# Side-chain swaps in a minibinder against a PadR family regulator

A tyrosine projects from a helix of the target, a DNA-binding PadR family transcriptional regulator from Pseudonocardia, and meets both helices of a 63-residue minibinder. Every structure and binding verdict here comes from computation, not experiment.

Target sequence: MRPPDRSTLDLLLLGAVHDAPGDGAAVRDAVLDRSGGALALSAGPVYRALHRLERNRLVRRPAGSRGYRLTPGGERVLRSRTREFEAHVRAVRAVLPGGGVTSGAGAAADRAGRARGSGPPRSDRTPR

Starting binder: NENLTLKERIKAGEILWDELWDSKQKTIAELKKNGSPEEIEAAKEIFSSMFEELIEIHFGGDD

Modelled complex:
Amino acid sequence: MRPPDRSTLDLLLLGAVHDAPGDGAAVRDAVLDRSGGALALSAGPVYRALHRLERNRLVRRPAGSRGYRLTPGGERVLRSRTREFEAHVRAVRAVLPGGGVTSGAGAAADRAGRARGSGPPRSDRTPR
Amino acid sequence: NENLTLKERIKAGEILWDELWDSKQKTIAELKKNGSPEEIEAAKEIFSSMFEELIEIHFGGDD
């Protein structure tokens, strides 16, 4: 698996610090755990990125602490970059053939829409 | 036994990272009391170089 570019790596680490504030090892573990094992980041890129994020005031280590926390600026960047990333993924998927949005989503949406759409006031749609 | 050596090197790097961070915090705090802005900036540059060297020594091979 190719390592993520710096922009993606920075976003991953902002997310991990937000969800599981902790030292660099804890941040690395959070990325691995939250990705279901898909993103096993090497220590060098992670510590280099944490150093850069701290210098840019997006994360900080409070006095007397070894744990990283997001700054208010880091929280804003996390939210805006997450929205941008999600919009980008959706746009790309709409163009790609077999991207999971066209066929599977359509069939699941049709069934789920009827169940979730709060259509008829009767709540019981199962054969029971 | 290569996996144990790698884990030990990374673990040592993580311990040293936290110790270096503690040393930086103490140094900056002392300079804020008894130093100049120029000394504070010089210390920050030195610690930044030491962090980068620590990465290369203990976490190298990531590139």
């Amino acid at each position: 698996m190719r390592p993520p570019d710096r922009s993606t790596l920075d976003l991953l680490l902002l997310g991990a610090v937000h969800d599981a504030p902790g030292d660099g090892a804890a941040v690395r573990d959070a990325v691995l755990d939250r990705s279901g094992g898909a993103l096993a980041l090497s220590a060098g890129p992670v510590y280099r990125a944490l150093h850069r994020l701290e210098r840019n005031r997006l994360v900080r280590r409070p006095a007397g602490s070894r744990g990283y926390r997001l700054t208010p600026g880091g929280e804003r960047v996390l939210r805006s970059r997450t929205r941008e990333f999600e919009a980008h993924v959706r746009a790309v998927r709409a163009v790609l053939p077999g991207g999971g949005v066209t066929s599977g989503a359509g069939a699941a949406a049709d069934r789920a829409g009827r169940a979730r759409g709060s259509g008829p006031p009767r709540s019981d749609r199962t054969p029971r | 036994n290569e996996n144990l050596t790698l884990k030990e090197r990374i673990k040592a790097g993580e311990i040293l990272w936290d110790e270096l961070w503690d040393s930086k915090q103490k140094t900056i705090a002392e300079l804020k009391k008894n130093g100049s802005p120029e000394e504070i900036e010089a210390a920050k540059e030195i610690f930044s170089s030491m962090f980068e060297e620590l990465i290369e020594i203990h976490f190298g091979g990531d590139d």

Each round makes its swaps in the parent, the best binder so far.

## Round 1: F59R+D63Q

Binder Phe59, on helix 2, rests against target Ala43, Gly44 and Tyr47, while the binder's terminal Asp63 grazes target Arg48. Would F59R+D63Q tighten or loosen the modelled grip?

Prediction: Loosen it. No reliable pose emerges. Losing the ring is a plausible cause, but the two swaps are not separated.

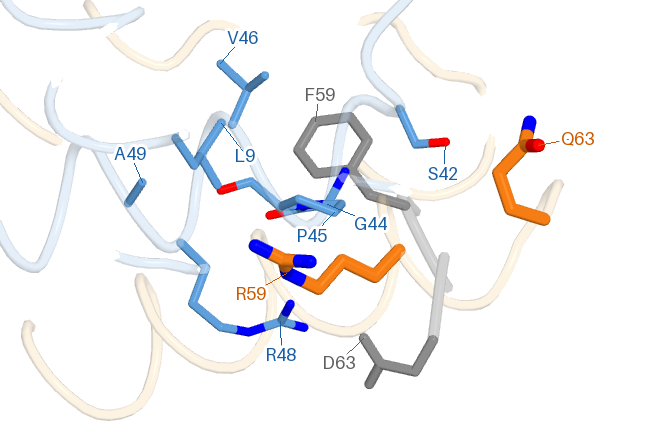
F59R+D63Q laid onto the parent's pose, with old side chains gray, new ones orange and target residues, including Gly44 and Arg48, blue. Dashes in these pictures mark polar contacts in a single prediction; the text follows the consensus of the predictions, so the two can differ.

## Round 2: F59I

Isoleucine replaces the same ring beside target Ala43, Gly44 and Tyr47. Does F59I strengthen or weaken the computed complex?

Prediction: Weakens it. The binder's placement becomes uncertain, suggesting that hydrophobicity alone is not enough here.

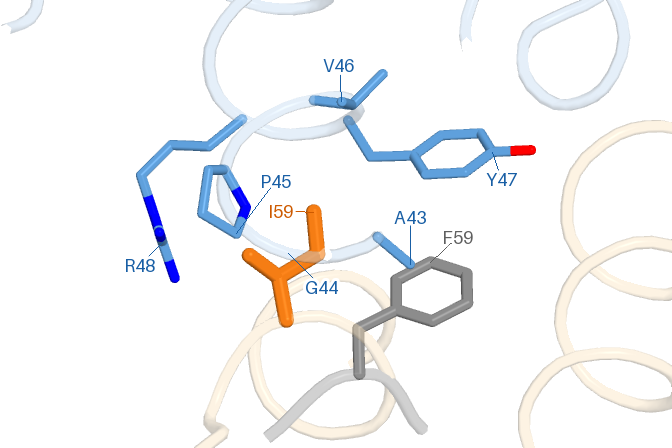
F59I laid onto the parent's pose near target Ala43, Gly44 and Tyr47.

## Round 3: I55L

Binder Ile55, on helix 2, touches target Tyr47 and Arg48. True or false: I55L is expected to outperform the parent in binding.

Prediction: True, and I55L is carried forward. Leu55 keeps both contacts and reaches target His51, probably because branching farther from the backbone fits better. The backbone of binder Phe59 gains a hydrogen bond to target Arg48, though binder Trp21 leaves target Glu54.

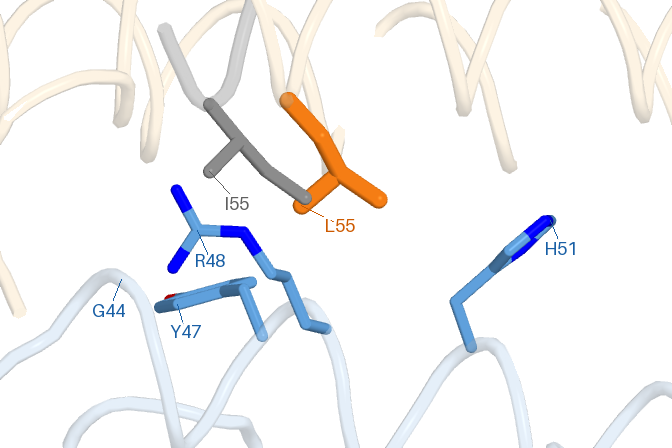
I55L with target Tyr47, Arg48 and His51.

## Round 4: F59E

Binder Phe59 now covers target Ala43, Gly44 and Tyr47 while its backbone bonds to Arg48. Sort F59E by predicted binding: stronger, weaker or unchanged.

Prediction: Much weaker, with no dependable pose. Even near an arginine, a carboxylate probably pays too much to shed its water against this patch.

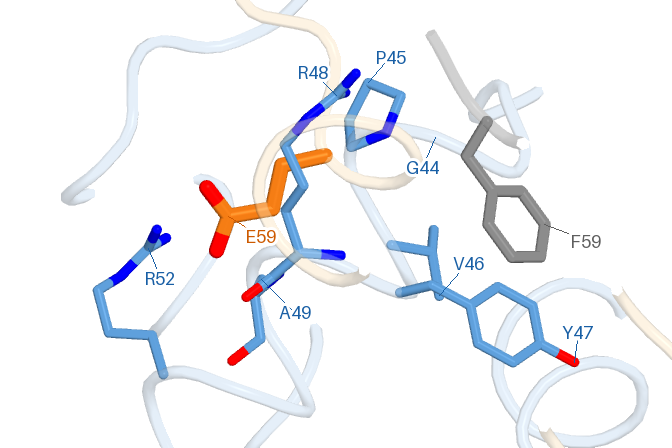
F59E laid onto the parent's pose near target Gly44, Tyr47 and Arg48.

## Round 5: F59K

Lysine puts a flexible, positive chain where binder Phe59 meets target Ala43, Gly44 and Tyr47. Is F59K expected to bind more tightly or more loosely than the parent?

Prediction: Far more loosely, without a settled pose. Both charges fare badly, which points to the missing ring as the shared problem.

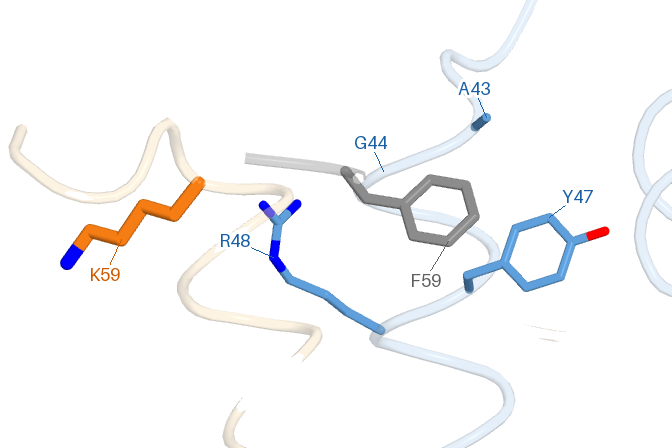
F59K laid onto the parent's pose near target Ala43, Gly44 and Tyr47.

## Round 6: L55Q

Binder Leu55 nestles among target Tyr47, Arg48 and His51. Would L55Q tighten or loosen the modelled grip?

Prediction: Loosen it greatly. No trustworthy arrangement is found. Glutamine is similar in size, so the likely cost is burying a polar amide.

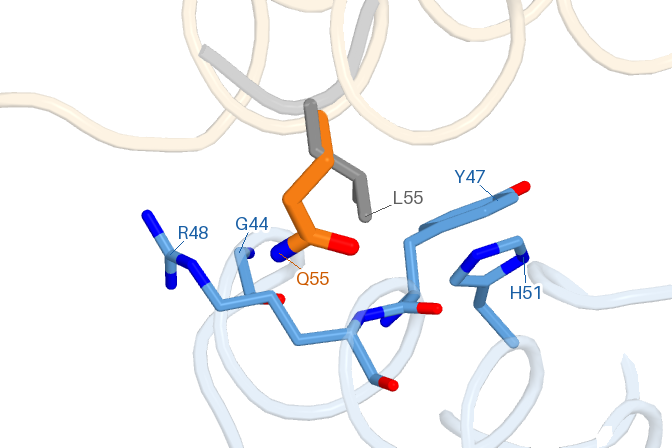
L55Q laid onto the parent's pose near target Tyr47, Arg48 and His51.

## Round 7: F59I

Isoleucine again replaces the ring on target Ala43, Gly44 and Tyr47, this time alongside binder Leu55. Does F59I strengthen or weaken this computed complex?

Prediction: Weakens it severely, and the pose is again unresolved. Glycine leaves the target's backbone exposed, and a flat ring probably covers it better than a branched chain can.

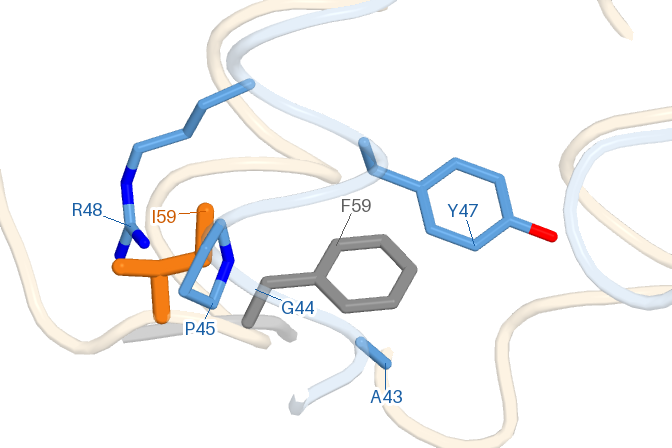
F59I laid onto the parent's pose near target Gly44, Tyr47 and Arg48.

## Round 8: D18A

Binder Asp18, on helix 1, forms a salt bridge with target Arg61 but lies near the negative target Asp23. True or false: D18A is expected to outperform the parent.

Prediction: False, it would fall far short. The binder cannot be placed with confidence. Aspartate's polar interactions apparently outweigh the repulsion.

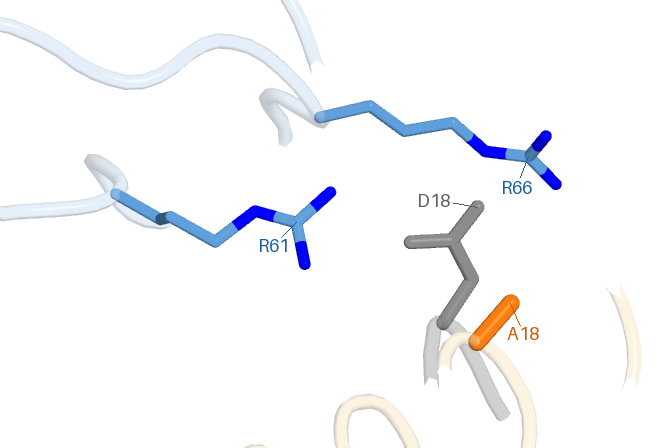
D18A laid onto the parent's pose near target Arg61 and Arg66.

## Round 9: A29E+S48N

Binder Ala29, on helix 1, has no lasting target contact, while Ser48, on helix 2, hydrogen-bonds to target Arg55. Sort A29E+S48N by predicted binding: stronger, weaker or unchanged.

Prediction: Stronger, and both swaps join the parent. Binder Asn48 bonds to target His51 as well as Arg55, while binder Glu29 stays out of the interface. The longer amide may help, but neither swap is tested alone.

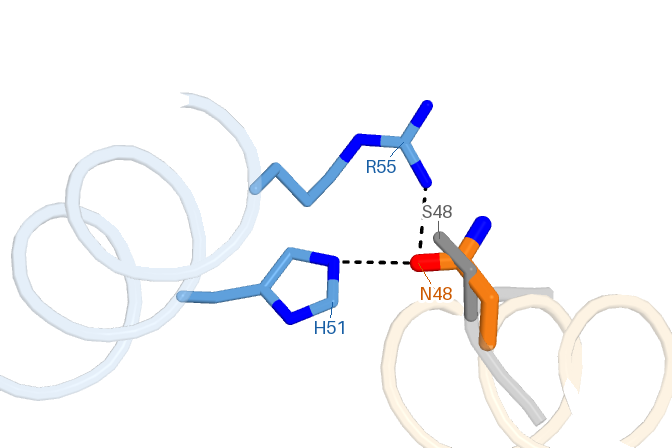
S48N with target His51 and Arg55.

## Round 10: D18G

In this parent, binder Asp18 leans on target Arg66, still close to target Asp23. Is D18G expected to bind more tightly or more loosely?

Prediction: Far more loosely, with no convincing pose. Like alanine, glycine removes the carboxylate from an arginine-rich neighbourhood, and it may also destabilize the helix.

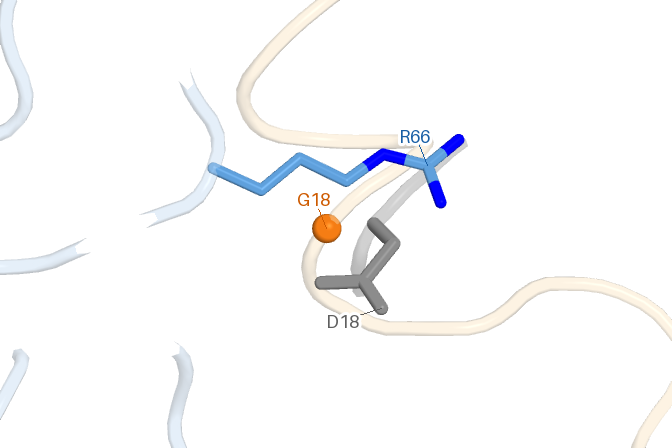
D18G laid onto the parent's pose near target Arg66.

## Round 11: W17L+W21Y

On binder helix 1, Trp17 touches target Tyr47 and His51 and hydrogen-bonds to Tyr68. Binder Trp21 touches target Arg61 and bonds to the target's Ser65 backbone. Would W17L+W21Y tighten or loosen the modelled grip?

Prediction: Loosen it greatly. The new contacts are uncertain. Shrinking both side chains may sacrifice too much packing, though neither swap can be blamed individually.

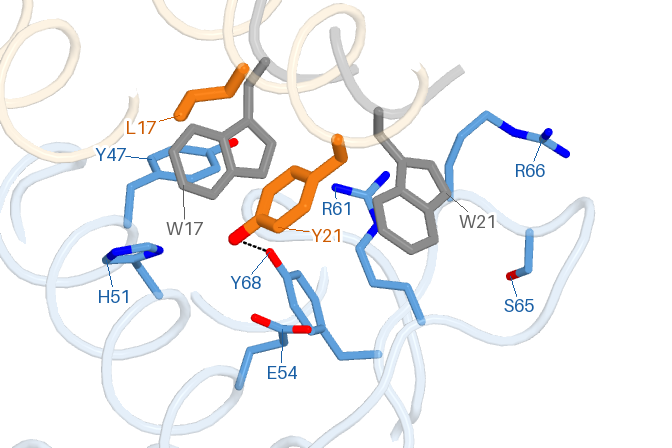
W17L+W21Y with target Tyr47, His51, Arg61 and Tyr68.

## Round 12: W17F

Phenylalanine offers a smaller ring where binder Trp17 meets target Tyr47 and His51, and cannot hydrogen-bond to target Tyr68. Does W17F strengthen or weaken the computed complex?

Prediction: Strengthens it greatly, and W17F is carried forward. Phe17 keeps the ring contacts and adds target Leu50, which binder Trp21 also reaches while releasing target Ser65. Binder Asp18 leaves target Asp23 and Arg66 to lie against target Arg61 and bond to Tyr68. The smaller ring seems to let helix 1 seat more closely.

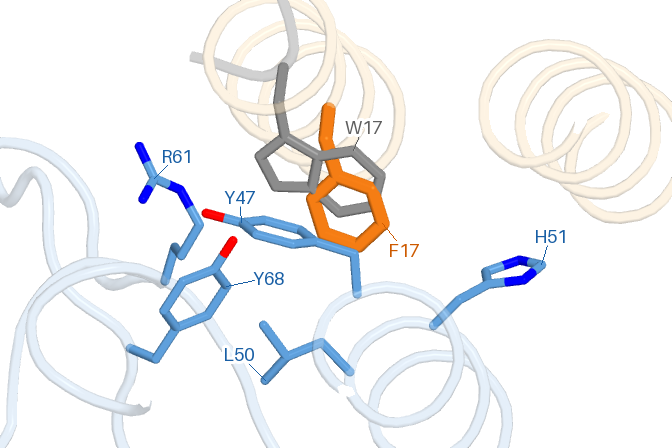
W17F with target Tyr47, Leu50, His51 and Tyr68.

## Round 13: I46K+E52D

On binder helix 2, Ile46 makes no consistent target contact and Glu52 only brushes target His51. True or false: I46K+E52D is expected to outperform the parent.

Prediction: False, by a wide margin. Contacts at both positions are unchanged, but binder Glu56 loses its salt bridge to target Arg48. Either swap might disturb helix 2.

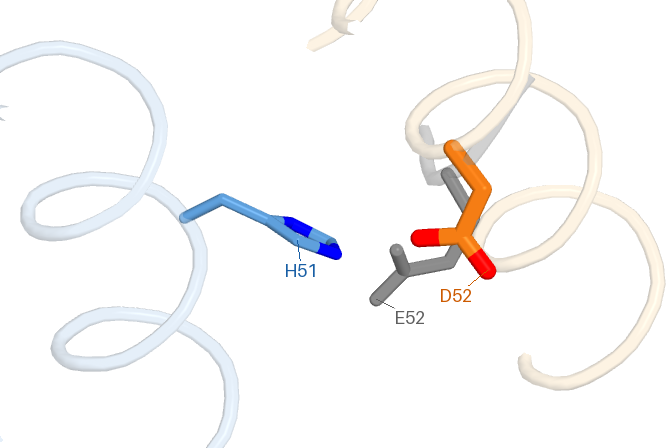
E52D with target His51.

## Round 14: F51L

Binder Phe51, on helix 2, lies against target His51. Sort F51L by predicted binding: stronger, weaker or unchanged.

Prediction: Much weaker. Leu51 still touches that histidine, and binder Asn48 and Glu52 gain contacts with it, but the bridge from binder Glu56 to target Arg48 disappears. The aromatic ring may position helix 2 better than leucine does.

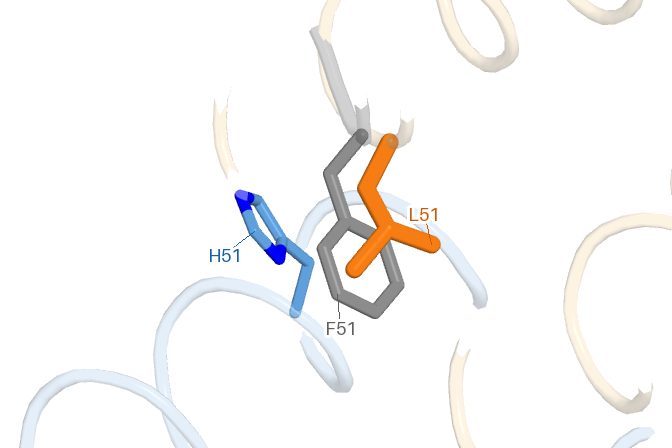
F51L with target His51.

## Round 15: E30A

Binder Glu30, on helix 1, has no regular partner on the target. Is E30A expected to bind more tightly or more loosely than the parent?

Prediction: More loosely. Ala30 has no partner either, and binder Asn48 even gains hydrogen bonds to target His51 and Arg55. The contacts do not explain the decline.

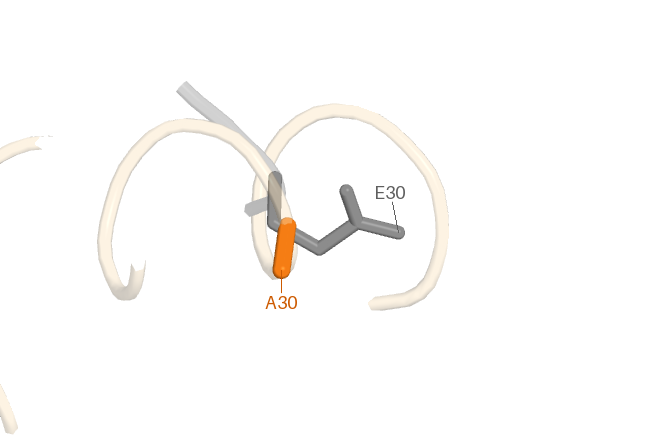
E30A, with no target residue close enough to draw.

## Round 16: W21A+E52D

Binder Trp21 now spreads across target Leu50, Glu54, Val59, Arg60, Arg61 and Tyr68, while binder Glu52 skims target His51. Would W21A+E52D tighten or loosen the modelled grip?

Prediction: Loosen it greatly. Ala21 reaches only target Arg61. Binder Phe17 loses target Leu50, and binder Asp18 loses its packing with target Arg61 and its bond to Tyr68. An emptied pocket is a likely cause, but E52D, also present in round 13, may contribute.

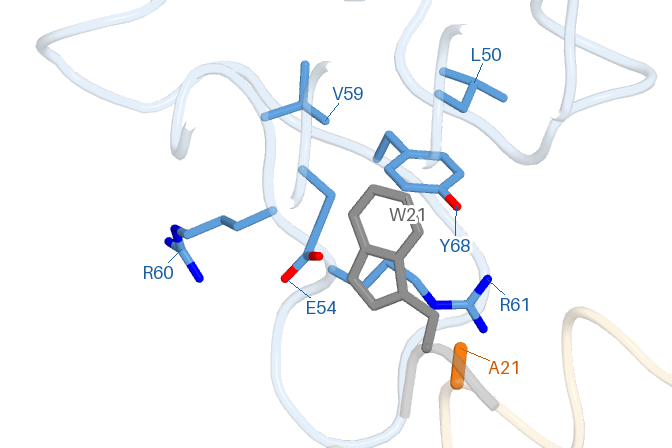
W21A with target Leu50, Glu54, Val59, Arg60, Arg61 and Tyr68.

## Round 17: E53D

Binder Glu53, on helix 2, has no persistent target contact. Does E53D, which shortens it but keeps its charge, strengthen or weaken the computed complex?

Prediction: Weakens it sharply. Asp53 also stays clear of the target, yet binder Phe17 loses target Leu50, and binder Asp18 slips back toward target Asp23 and Arg66. Aspartate suits helices less well than glutamate, so the effect may travel through the fold.

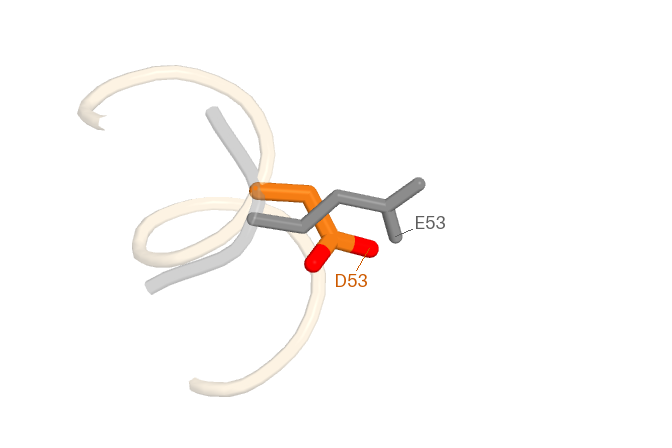
E53D, with no target residue close enough to draw.

## Round 18: Q25M

Binder Gln25, on helix 1, touches target Arg61 and hydrogen-bonds to its backbone. True or false: Q25M is expected to outperform the parent.

Prediction: False, it would underperform badly. Met25 settles on target Ala63 instead. Binder Phe17 loses target Leu50 and His51, and binder Glu14 loses its salt bridge to target Arg28. The new hydrophobic contact may draw helix 1 out of place.

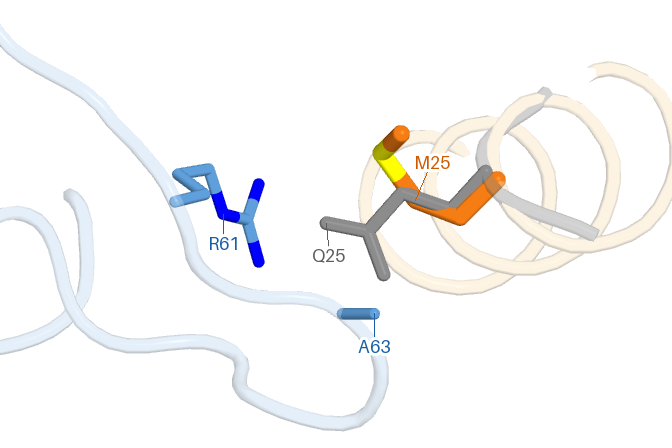
Q25M with target Arg61 and Ala63, the parent laid onto the new pose.

## Round 19: Q25S

Serine is polar but shorter than binder Gln25, which reaches target Arg61. Sort Q25S by predicted binding: stronger, weaker or unchanged.

Prediction: About unchanged, so the parent stays. Ser25 makes no stable target contact. Binder Asn48 comes off target Arg55, while binder Lys32 escapes the like charge of target Arg57. Glutamine's bond thus looks dispensable, suggesting that methionine's trouble lies in what it adds.

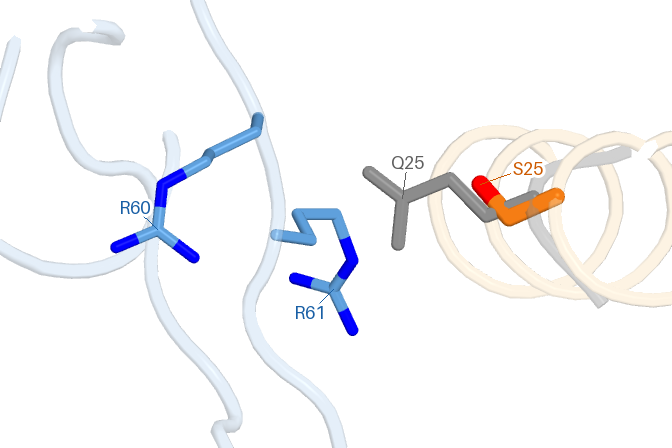
Q25S with target Arg60 and Arg61.

## The resulting design: W17F+A29E+S48N+I55L

The best design is the one from round 12. It has a confidently modelled interface and is predicted to bind far better than the starting binder.

Final binder: NENLTLKERIKAGEILFDELWDSKQKTIEELKKNGSPEEIEAAKEIFNSMFEELLEIHFGGDD

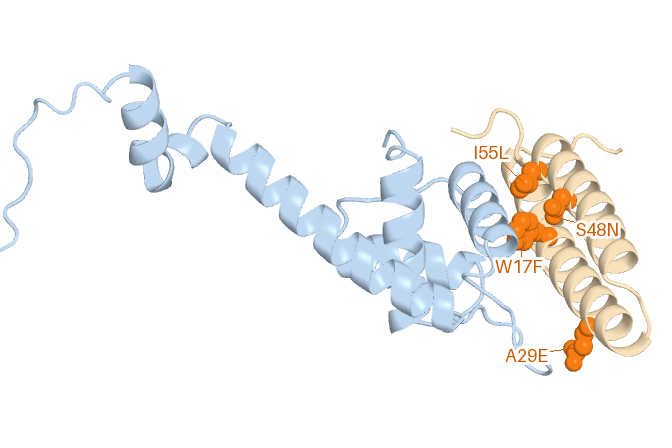
The final complex, with the target pale blue, the binder pale orange and side chains that differ from the start as orange spheres.

## What this target wants from a binder

The predictions favor a hydrophobic face shaped around target Tyr47 and His51. On binder helix 2, that means phenylalanine at 59 over target Ala43 and Gly44, leucine at 55 and phenylalanine at 51. On helix 1, they favor phenylalanine over tryptophan at 17, alongside a broad Trp21 spanning target Leu50 and Arg61, although Trp21 is only ever swapped together with another residue.

Around that face, the favored design pairs acids with arginines: binder Asp18 and Asp22 with target Arg61, binder Glu14 with target Arg28, and binder Glu56 with target Arg48. Of these acids, only Asp18 is tested directly. Binder Glu29 and Asn48 are favored as a pair, and position 25 accepts glutamine or serine.

The predictions argue against charged or branched replacements at binder position 59, glutamine at 55, methionine at 25 and stripping the acid from 18. They also caution against treating positions outside the interface as free to change, since swaps at binder Glu30 and Glu53 both weaken computed binding.